Q: The target is a putative acyl carrier protein from Termititenax: MSIKETIQKTIKEHFAAFYKKPLAPGDNLFAQGVLDSMGIVGLITYLEEKLQAVIEPEDITEENFATIETIAALVQKKIK
The starting binder is an antibody Fv: VH: QVQLVQSGPEVKKPGTSMKISCKASGFDSDNLATQWVRQARGQRLEWIGWIALRKGYQNYAQKFQERVTITRDMSTSTAYMELSSLRSEDTAVYYCAARDYYNPKKNYWGQGTLVTVSS VL: DIQMTQSPSSLSASVGDRVTITCRASQSIYYALNWYQQKPGRAPKLLIYAASTLQSGVPSRFSGSGSGTDFTLTISSLQPEDFATYYCQQSFIFPLTFGQGTKLEIK

In silico complex, binder last:
């Protein structure tokens, strides 16, 4: 399993605990009602703990957190 | 049972500071985001700021930015809100409310703390 | 900051009535909208989160709908315990702003 696939799987597992409908990697998480401001804080905490991805305040944008794909791309840049 | 317990009411003179505590108990983790909201008599709810208990991320409404300090103590699961340079218009009931980061269904409110600012 | 505008500011109704309260955001907040009920001297009580999801213990006569900028709270058959002030709050972006409230009174 590629690093990108592993990251996406980890992100999907986070959301599966709280959201029971299917989520495709390109689905807009805000438009699906999955994510809000405090949910992003929880996601960042999860990503840091599970993947050692440290998210900086300037990384917290609507574009970066809109989909599982964009979140995974951000995480991939941070795990170095 | 899950509870948020706030410190007791305060009477303050203008120009002083006040500090309210909000202790969380009965939660199964410290994955909490605590917001602070106030309400003057007959007025709308007004958001002051918030803090993430575990990571310490925080944000304040611009109106309060210069006078408010929100802190936390992870060892006691307690958040604090301090407001300085008090004025009579700061007289209000101050609420804390906590939400679990991962589960928005876990959302709880403190009982409120009346702060009266008068000369 | 995202401004939240509720309508109406106050409303008189009878037990058994269908009541509708609206909330408009100054920009899209997608589904990041909460509804609270507040009775005098009490802390706000969360009714609905994510625009339409009922909180545990909230009666099914309460429902929420909408997305983007326009949201509605509906009480399908008003009960005596429902007379209160209702607030919307956006949770999309900090600061988390409230509407001005809608006071629901007995006719």
């Amino acid at each position: 399993m590629s690093i990108k696939e592993t990251i996406q799987k980890t992100i999907k597992e986070h959301f599966a605990a709280f959201y029971k409908k299917p989520l495709a990697p390109g689905d807009n998480l805000f438009a699906q009602g999955v994510l809000d401001s405090m949910g992003i804080v929880g996601l960042i905490t999860y990503l840091e703990e599970k993947l050692q991805a440290v998210i900086e305040p300037e990384d917290i944008t609507e574009e970066n957190f809109a989909t599982i794909e964009t979140i995974a791309a951000l995480v991939q840049k941070k795990i170095k | 049972q899950v509870q948020l317990v706030q410190s007791g009411p305060e009477v303050k003179k203008p120009g002083t500071s006040m500090k309210i505590s909000c202790k969380a108990s009965g939660f199964d983790s410290d994955n909490l985001a605590t917001q602070w909201v106030r309400q003057a008599r007959g007025q709308r709810l007004e958001w002051i700021g918030w803090i993430a208990l575990r990571k310490g991320y925080q944000n304040y409404a611009q109106k309060f930015q210069e006078r408010v300090t929100i802190t936390r103590d992870m060892s006691t699961s307690t958040a604090y809100m301090e407001l300085s340079s008090l004025r009579s218009e700061d007289t209000a009931v101050y609420y804390c409310a906590a939400r679990d980061y991962y589960n928005p269904k876990k959302n709880y409110w403190g009982q409120g703390t009346l702060v009266t600012v008068s000369s | 900051d995202i401004q939240m505008t509720q309508s109406p500011s106050s409303l008189s109704a009878s037990v058994g009535d269908r009541v509708t309260i609206t909330c408009r955001a100054s920009q899209s907040i997608y589904y990041a909208l909460n509804w609270y009920q507040q009775k005098p001297g009490r802390a706000p009580k969360l009714l609905i989160y994510a625009a339409s999801t009922l909180q545990s213990g909230v009666p099914s006569r309460f429902s929420g709908s909408g997305s983007g900028t326009d949201f509605t709270l509906t009480i399908s058959s008003l009960q005596p315990e429902d007379f209160a002030t209702y607030y919307c709050q956006q949770s999309f972006i900090f600061p988390l702003t409230f509407g001005q409230g809608t006071k629901l009174e007995i006719k």
Where do they meet?

A: Around the helix carrying S37, M38, V41 and T45, and the preceding loop with D36. F18 and F30 flank this patch, with E48, E49 and E62 at its edges. Binder residues are marked HC or LC for heavy or light chain, unmarked residues are the target's, and numbering is sequential along each chain. All structures and effects on binding here are computed, not measured. Each step is compared with the reference, the best design so far.

Q: HC R54 forms a salt bridge with E49, HC Y102 lies against H14, F18, G42 and Y46, and LC S91 hydrogen-bonds to D36 and S37. Does HC R54->H/HC Y102->H/LC S91->R hurt or help?

A: It hurts predicted binding. The salt bridge goes, along with the Y46 contact and hydrogen bonds to D36 and the G42 backbone. The lost polar contacts probably matter, but no single mutation can be blamed.

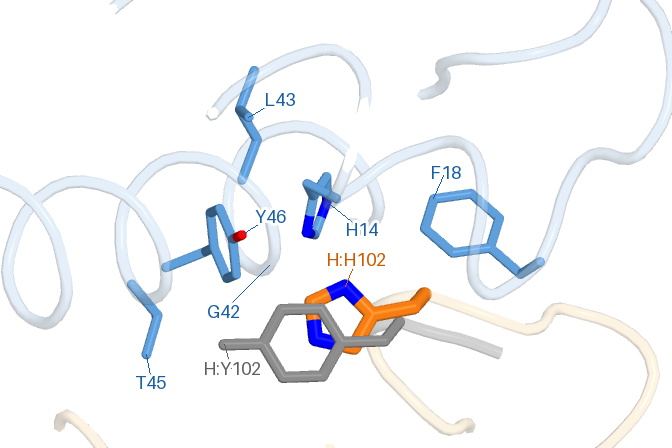
HC Y102->H beside H14, F18, G42 and Y46, with the old side chain gray, the new one orange and target residues blue. In every panel, a dashed line is a polar contact in that particular model; the discussion ignores those that don't recur across predictions.

Q: HC Y57 touches I44, and HC Y101 covers V41, G42 and T45. Would HC Y57->A/HC Y101->H strengthen the grip?

A: No, predicted binding stays roughly where it was, so the reference stands. The alanine makes no lasting contact, while the histidine keeps V41 and G42 and hydrogen-bonds to the M38 backbone. Gain and loss may cancel.

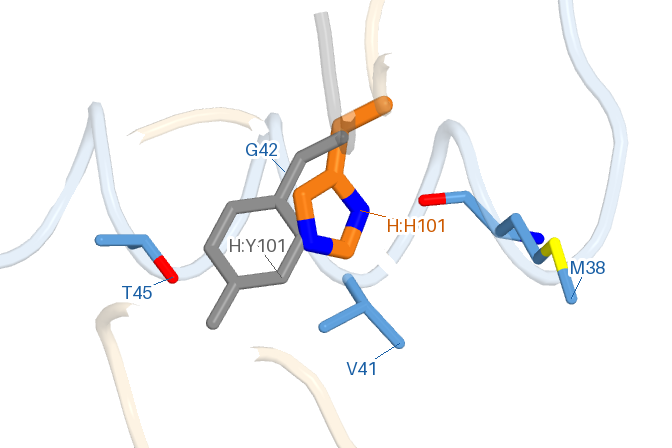
HC Y101->H near M38, V41, G42 and T45.

Q: HC Y102 hydrogen-bonds to the G42 backbone, and LC F92 rests on F30. Would HC Y102->F/LC F92->L be worth keeping?

A: No, modelled binding declines. Leucine still reaches F30, but phenylalanine loses the hydrogen bond and Y46. The missing hydroxyl or the smaller surface against F30 could be responsible.

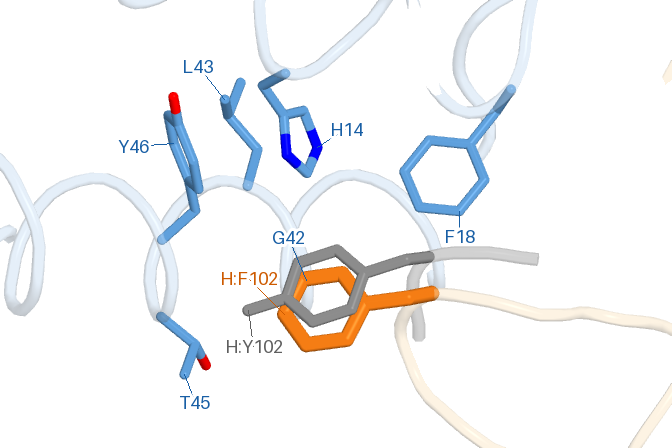
HC Y102->F with H14, F18, G42 and Y46.

Q: HC Y101 lies along the central helix, and LC F94 meets S37. Does HC Y101->W/LC F94->T give the target a stronger partner?

A: No, an equivalent one is predicted, and it is set aside. Tryptophan adds M38, but threonine only grazes S37, and LC S91 loses its bond to D36. The extra packing may just offset the losses.

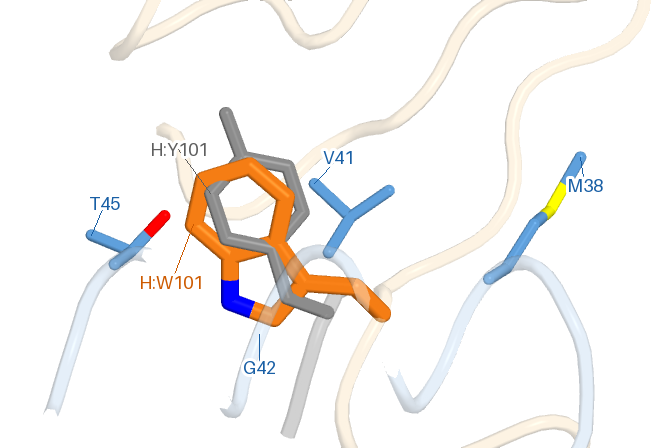
HC Y101->W beside M38, V41, G42 and T45.

Q: LC A32 only brushes D36. Verdict on LC A32->N?

A: Beneficial in the prediction, and this becomes the reference. Asparagine settles against D36, while LC F92 gains a backbone hydrogen bond with S37 and HC Y57 bonds to E48, though some packing elsewhere is lost. A longer polar side chain seems to suit the space beside the aspartate.

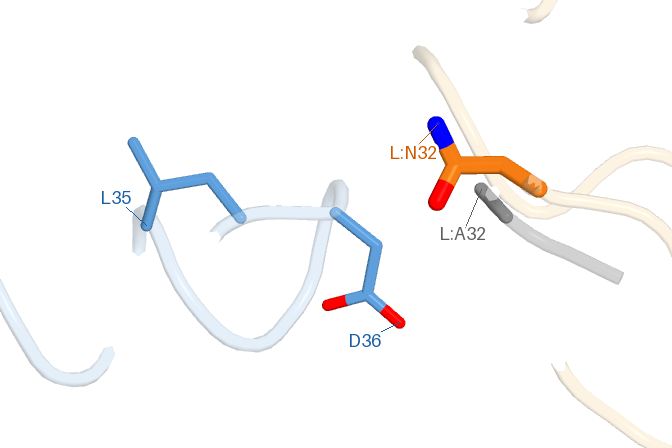
LC A32->N next to L35 and D36.

Q: LC Y30 lies against F30, A31 and E62, and hydrogen-bonds to E62. Does LC Y30->L hurt or help?

A: It hurts predicted binding badly. The complex can no longer be placed reliably, so there are no new contacts to read. Leucine lacks both the flat ring and the hydroxyl, which this patch probably needs.

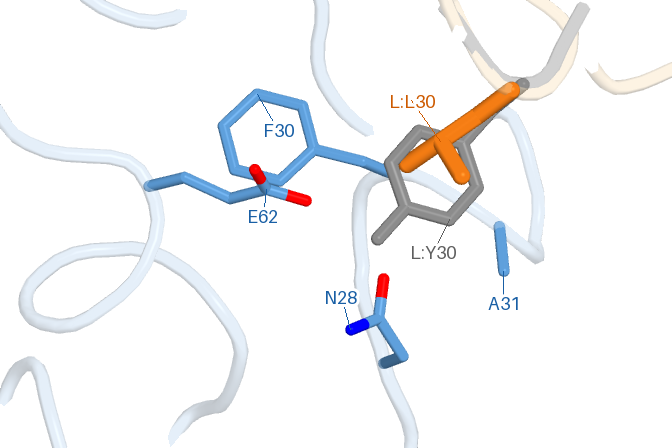
LC Y30->L with N28, F30, A31 and E62.

Q: HC Y57 touches I44 and bonds to E48, while LC F94 meets S37, M38 and V41. Would HC Y57->W/LC F94->Y strengthen the grip?

A: No, the predicted grip is far weaker, with no dependable binding arrangement. Both side chains grow, so crowding is possible, but their effects cannot be separated here.

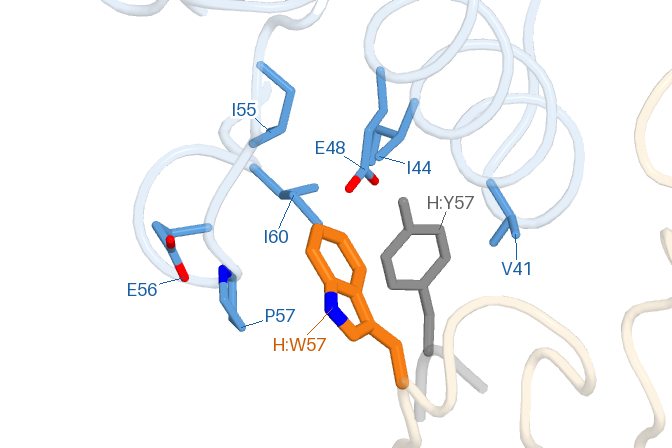
HC Y57->W near V41, I44, E48 and I55.

Q: HC N103 has no consistent contact in the reference. Would HC N103->P be worth keeping?

A: No, computed binding declines. Proline reaches F18 and HC Y102 bonds to the G33 backbone, but HC R54 loses its salt bridge to E49 and HC Y57 its bond to E48. A stiffer loop may shift the heavy chain at the expense of that acidic edge.

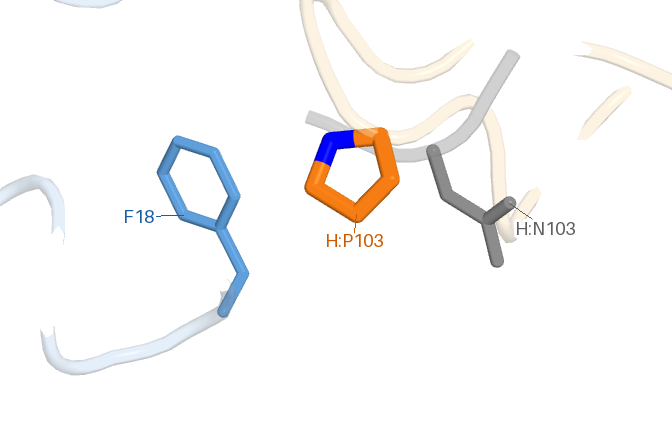
HC N103->P beside F18.

Q: HC R54 pairs with E49. Does HC R54->E make a stronger partner?

A: No, an equivalent one by prediction, and the reference stays. The glutamate finds no stable partner, while LC I93 picks up E62. Since even reversing the charge is tolerated, this salt bridge probably contributes little.

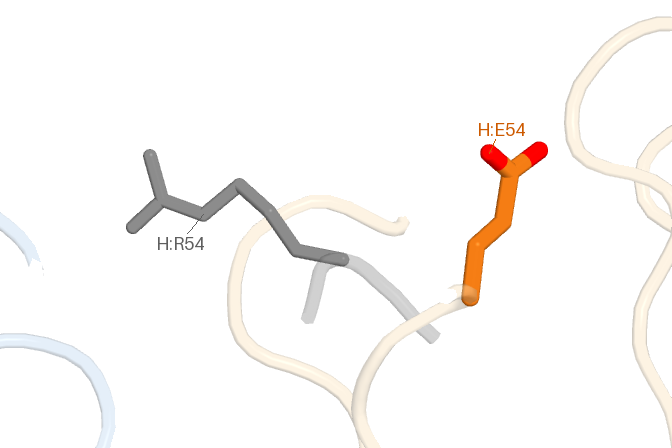
HC R54->E, with the old binder laid onto the new pose and no target residue close enough to draw.

Q: HC A52 grazes V41, HC K55 touches T45 and E49 and pairs with E48, and HC N103 holds nothing steadily. Verdict on HC A52->Y/HC K55->R/HC N103->P?

A: Detrimental, as modelled. Tyrosine bonds to T45, arginine keeps the E48 bridge and proline meets F18, but HC Y57 leaves I44 and E48 for P57 and I60. Added bulk may displace it, although the proline is already unfavorable alone on this reference.

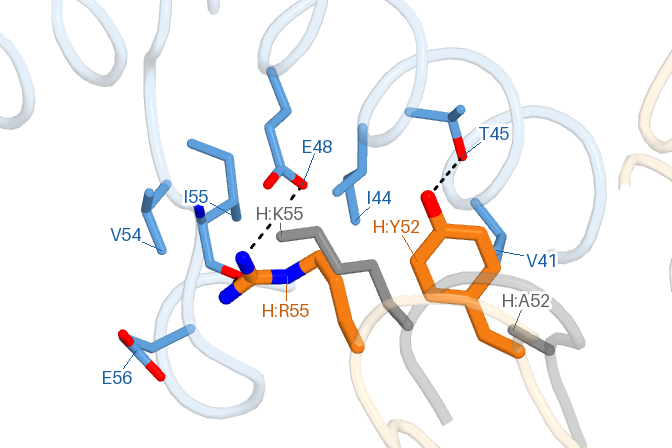
HC A52->Y/HC K55->R near V41, T45, E48 and V54, with the old binder laid onto the new pose.

Q: HC Y57 rests on I44 and bonds to E48. Does HC Y57->F hurt or help?

A: It hurts, according to the prediction. The ring moves to E56, P57 and I60, and HC K55 loses T45 and E49. The hydroxyl may hold a ring here in place, though the earlier pair containing alanine suggests that a ring is not indispensable.

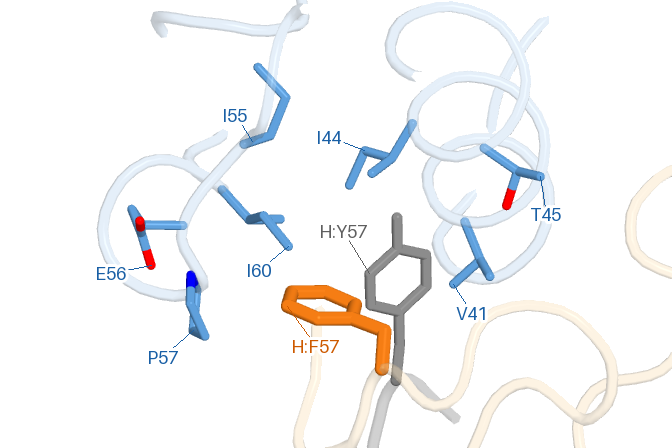
HC Y57->F with I44, E56, P57 and I60.

Q: HC N31 has no regular contact, LC Y31 skims the target's A31, and LC F94 meets S37, M38 and V41. Would HC N31->R/LC Y31->A/LC F94->Y strengthen the grip?

A: Yes, predicted binding strengthens greatly, and all three mutations enter the reference. LC A31 forms a backbone-to-backbone hydrogen bond with F30, LC Y94 bonds to the S37 backbone, and LC N32 now bonds to the L35 backbone. HC R31 makes no lasting contact, and HC Y57 loses its E48 bond. Removing bulk at LC 31 may let that loop sit closer, but the credit belongs to the group. LC F94->Y also appears in the far weaker pair with HC Y57->W, which points to the tryptophan or the different surroundings there.

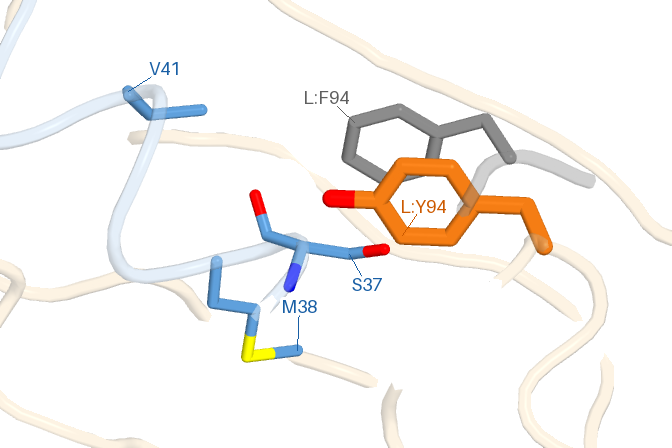
LC F94->Y beside S37, M38 and V41.

Q: HC R99 forms a salt bridge with D36 and leans on M38. Would HC R99->Y be worth keeping?

A: No, expected binding declines sharply. Tyrosine keeps M38 but loses the bridge, while HC Y101 lets go of V41 and HC Y102 of H14. A rigid, neutral ring probably fits beside D36 less well than a flexible, positive side chain.

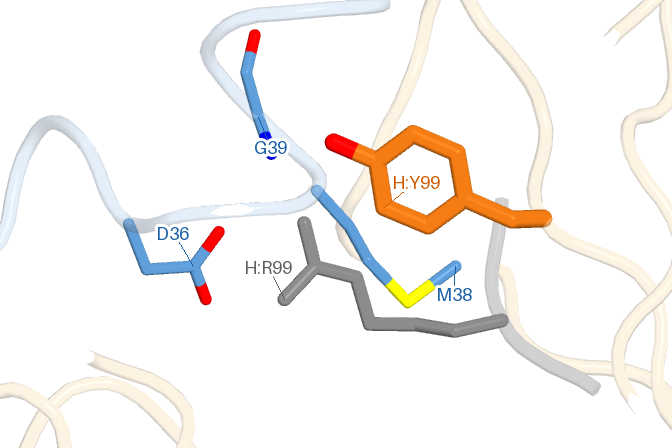
HC R99->Y with D36, M38 and G39.

Q: LC Y30 touches N28, F30 and A31 and bonds to E62, while LC A31 bonds to the F30 backbone. Does LC Y30->V/LC A31->G make a stronger partner?

A: No, a far weaker one is predicted. Valine keeps F30 and A31 but loses N28 and E62, and glycine loses the backbone bond. This fits the leucine result at LC 30, though glycine's flexibility may add to the cost.

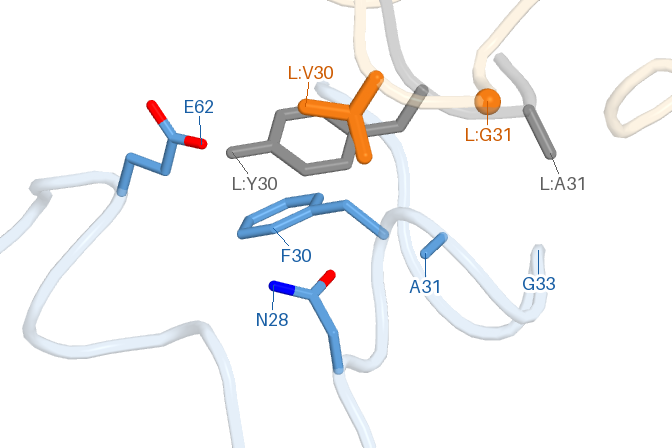
LC Y30->V/LC A31->G near the target's N28, F30, A31 and E62.

Q: LC N32 touches D36 and bonds to the L35 backbone, and LC S91 bonds to D36 and S37. Verdict on LC N32->A/LC S91->T?

A: Neutral in the prediction, so the reference is unchanged. Alanine gives up the L35 bond, while threonine preserves the serine's bonds. The asparagine may matter less in these surroundings, or threonine may compensate.

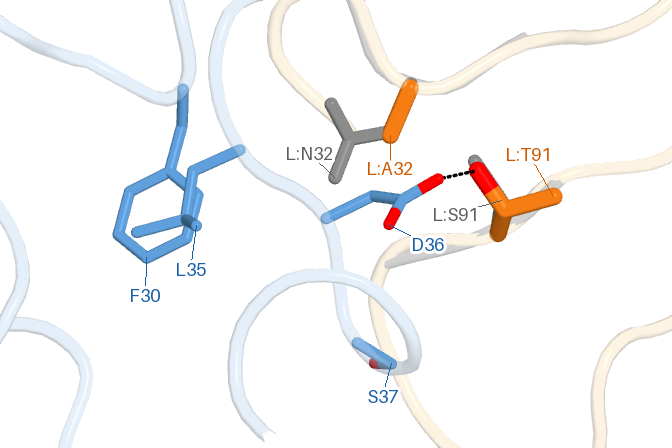
LC N32->A/LC S91->T with F30, L35, D36 and S37.

Q: LC F92 lies against F30 and E62, and its backbone bonds to S37. Does LC F92->S hurt or help?

A: It hurts modelled binding. The S37 bond survives, but the ring's contacts go, as do the LC Y30 contact with N28 and the LC A31 bond to F30. The ring probably helps seat the neighboring loop.

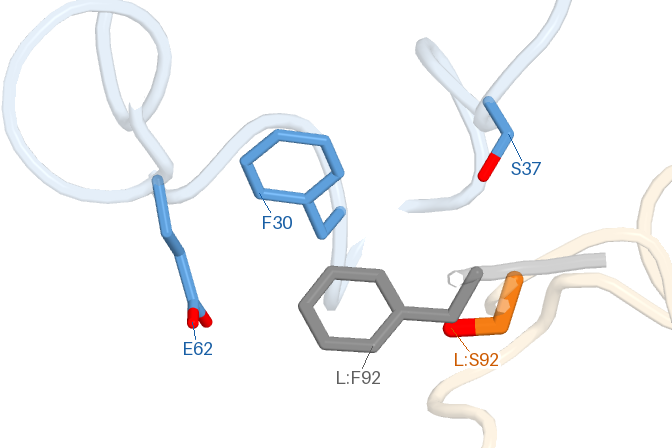
LC F92->S beside F30, S37 and E62.

Q: HC R54 has no persistent contact in the current reference. Would HC R54->I strengthen the grip?

A: No, computed binding stays about level, and arginine remains. Isoleucine reaches T45, but this position seems too peripheral for that to count.

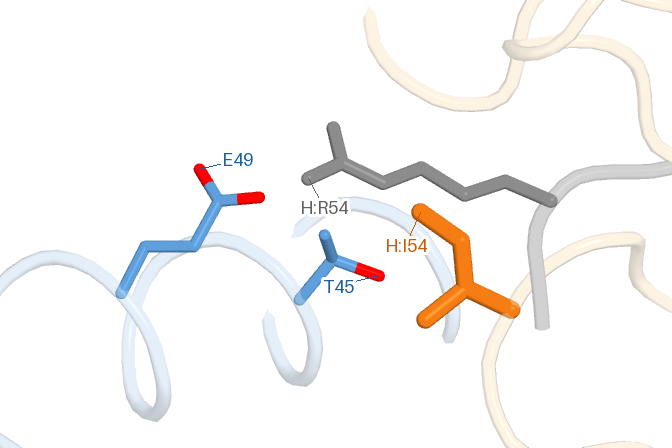
HC R54->I near T45 and E49.

Q: HC N103 now touches F18, and LC I93 just brushes S37. Would HC N103->P/LC I93->K be worth keeping?

A: Yes, predicted binding improves, and both join the reference. Proline stays against F18, and lysine hardly reaches S37. HC Y102 moves from H14 and Y46 to G33 and V34, bonding to the G33 backbone, while HC R99 loses its D36 bridge. The contacts do not fully explain the gain, since proline alone yields the same G33 bond on an earlier reference yet fares worse. The intervening mutations may accommodate it, or lysine's charge may suit the acidic surface.

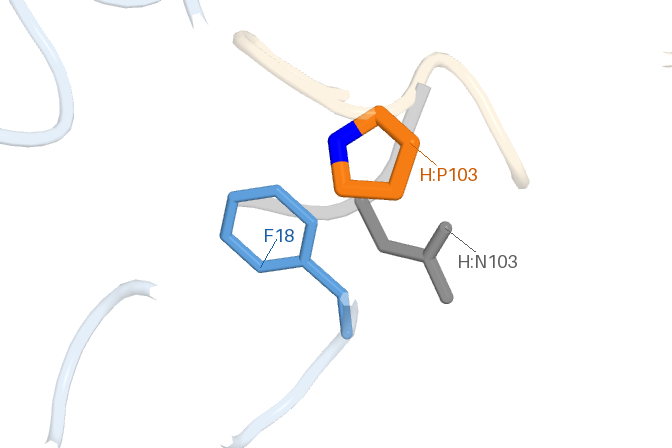
HC N103->P next to F18.

Q: Which design comes out best overall?

A: That one, predicted to bind far better than the start, with a confidently modelled interface. It carries HC N31->R/HC N103->P and LC Y31->A/LC A32->N/LC I93->K/LC F94->Y.
Its sequence is: VH: QVQLVQSGPEVKKPGTSMKISCKASGFDSDRLATQWVRQARGQRLEWIGWIALRKGYQNYAQKFQERVTITRDMSTSTAYMELSSLRSEDTAVYYCAARDYYPPKKNYWGQGTLVTVSS VL: DIQMTQSPSSLSASVGDRVTITCRASQSIYANLNWYQQKPGRAPKLLIYAASTLQSGVPSRFSGSGSGTDFTLTISSLQPEDFATYYCQQSFKYPLTFGQGTKLEIK

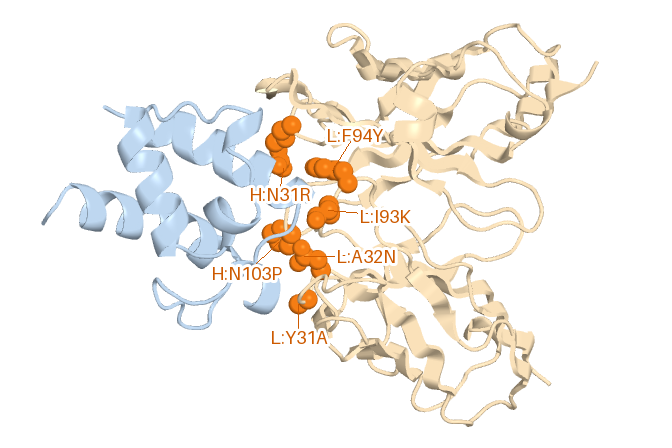
The whole final complex, with the target pale blue, the binder pale orange and side chains that differ from the start as orange spheres.

Q: What does this target want from a binder?

A: The predictions favor aromatic cover around F30 and hydrogen bonds along the target's backbone from F30 to S37. That means tyrosine at LC 30, reaching E62, phenylalanine at LC 92, and a small hydroxyl side chain at LC 91 for D36. Asparagine at LC 32 is the only gain shown in isolation, and it can be given up alongside LC S91->T. Alanine at LC 31 and tyrosine at LC 94 are favored as part of a group.

On the heavy chain, they favor arginine at HC 99 beside M38, even though its salt bridge does not always form, and tyrosines at HC 57 and HC 102, which combine packing with hydrogen bonds. HC W50 and HC Y101 cover V41, and HC K55 pairs with E48. HC 54 is tolerant, while proline at HC 103 depends on its company.

They disfavor aliphatic replacements at LC 30, serine at LC 92, tyrosine at HC 99 and phenylalanine at HC 57, and probably extra bulk around HC 52 to 57. A new contact tends to bring no predicted benefit when it displaces good ones nearby.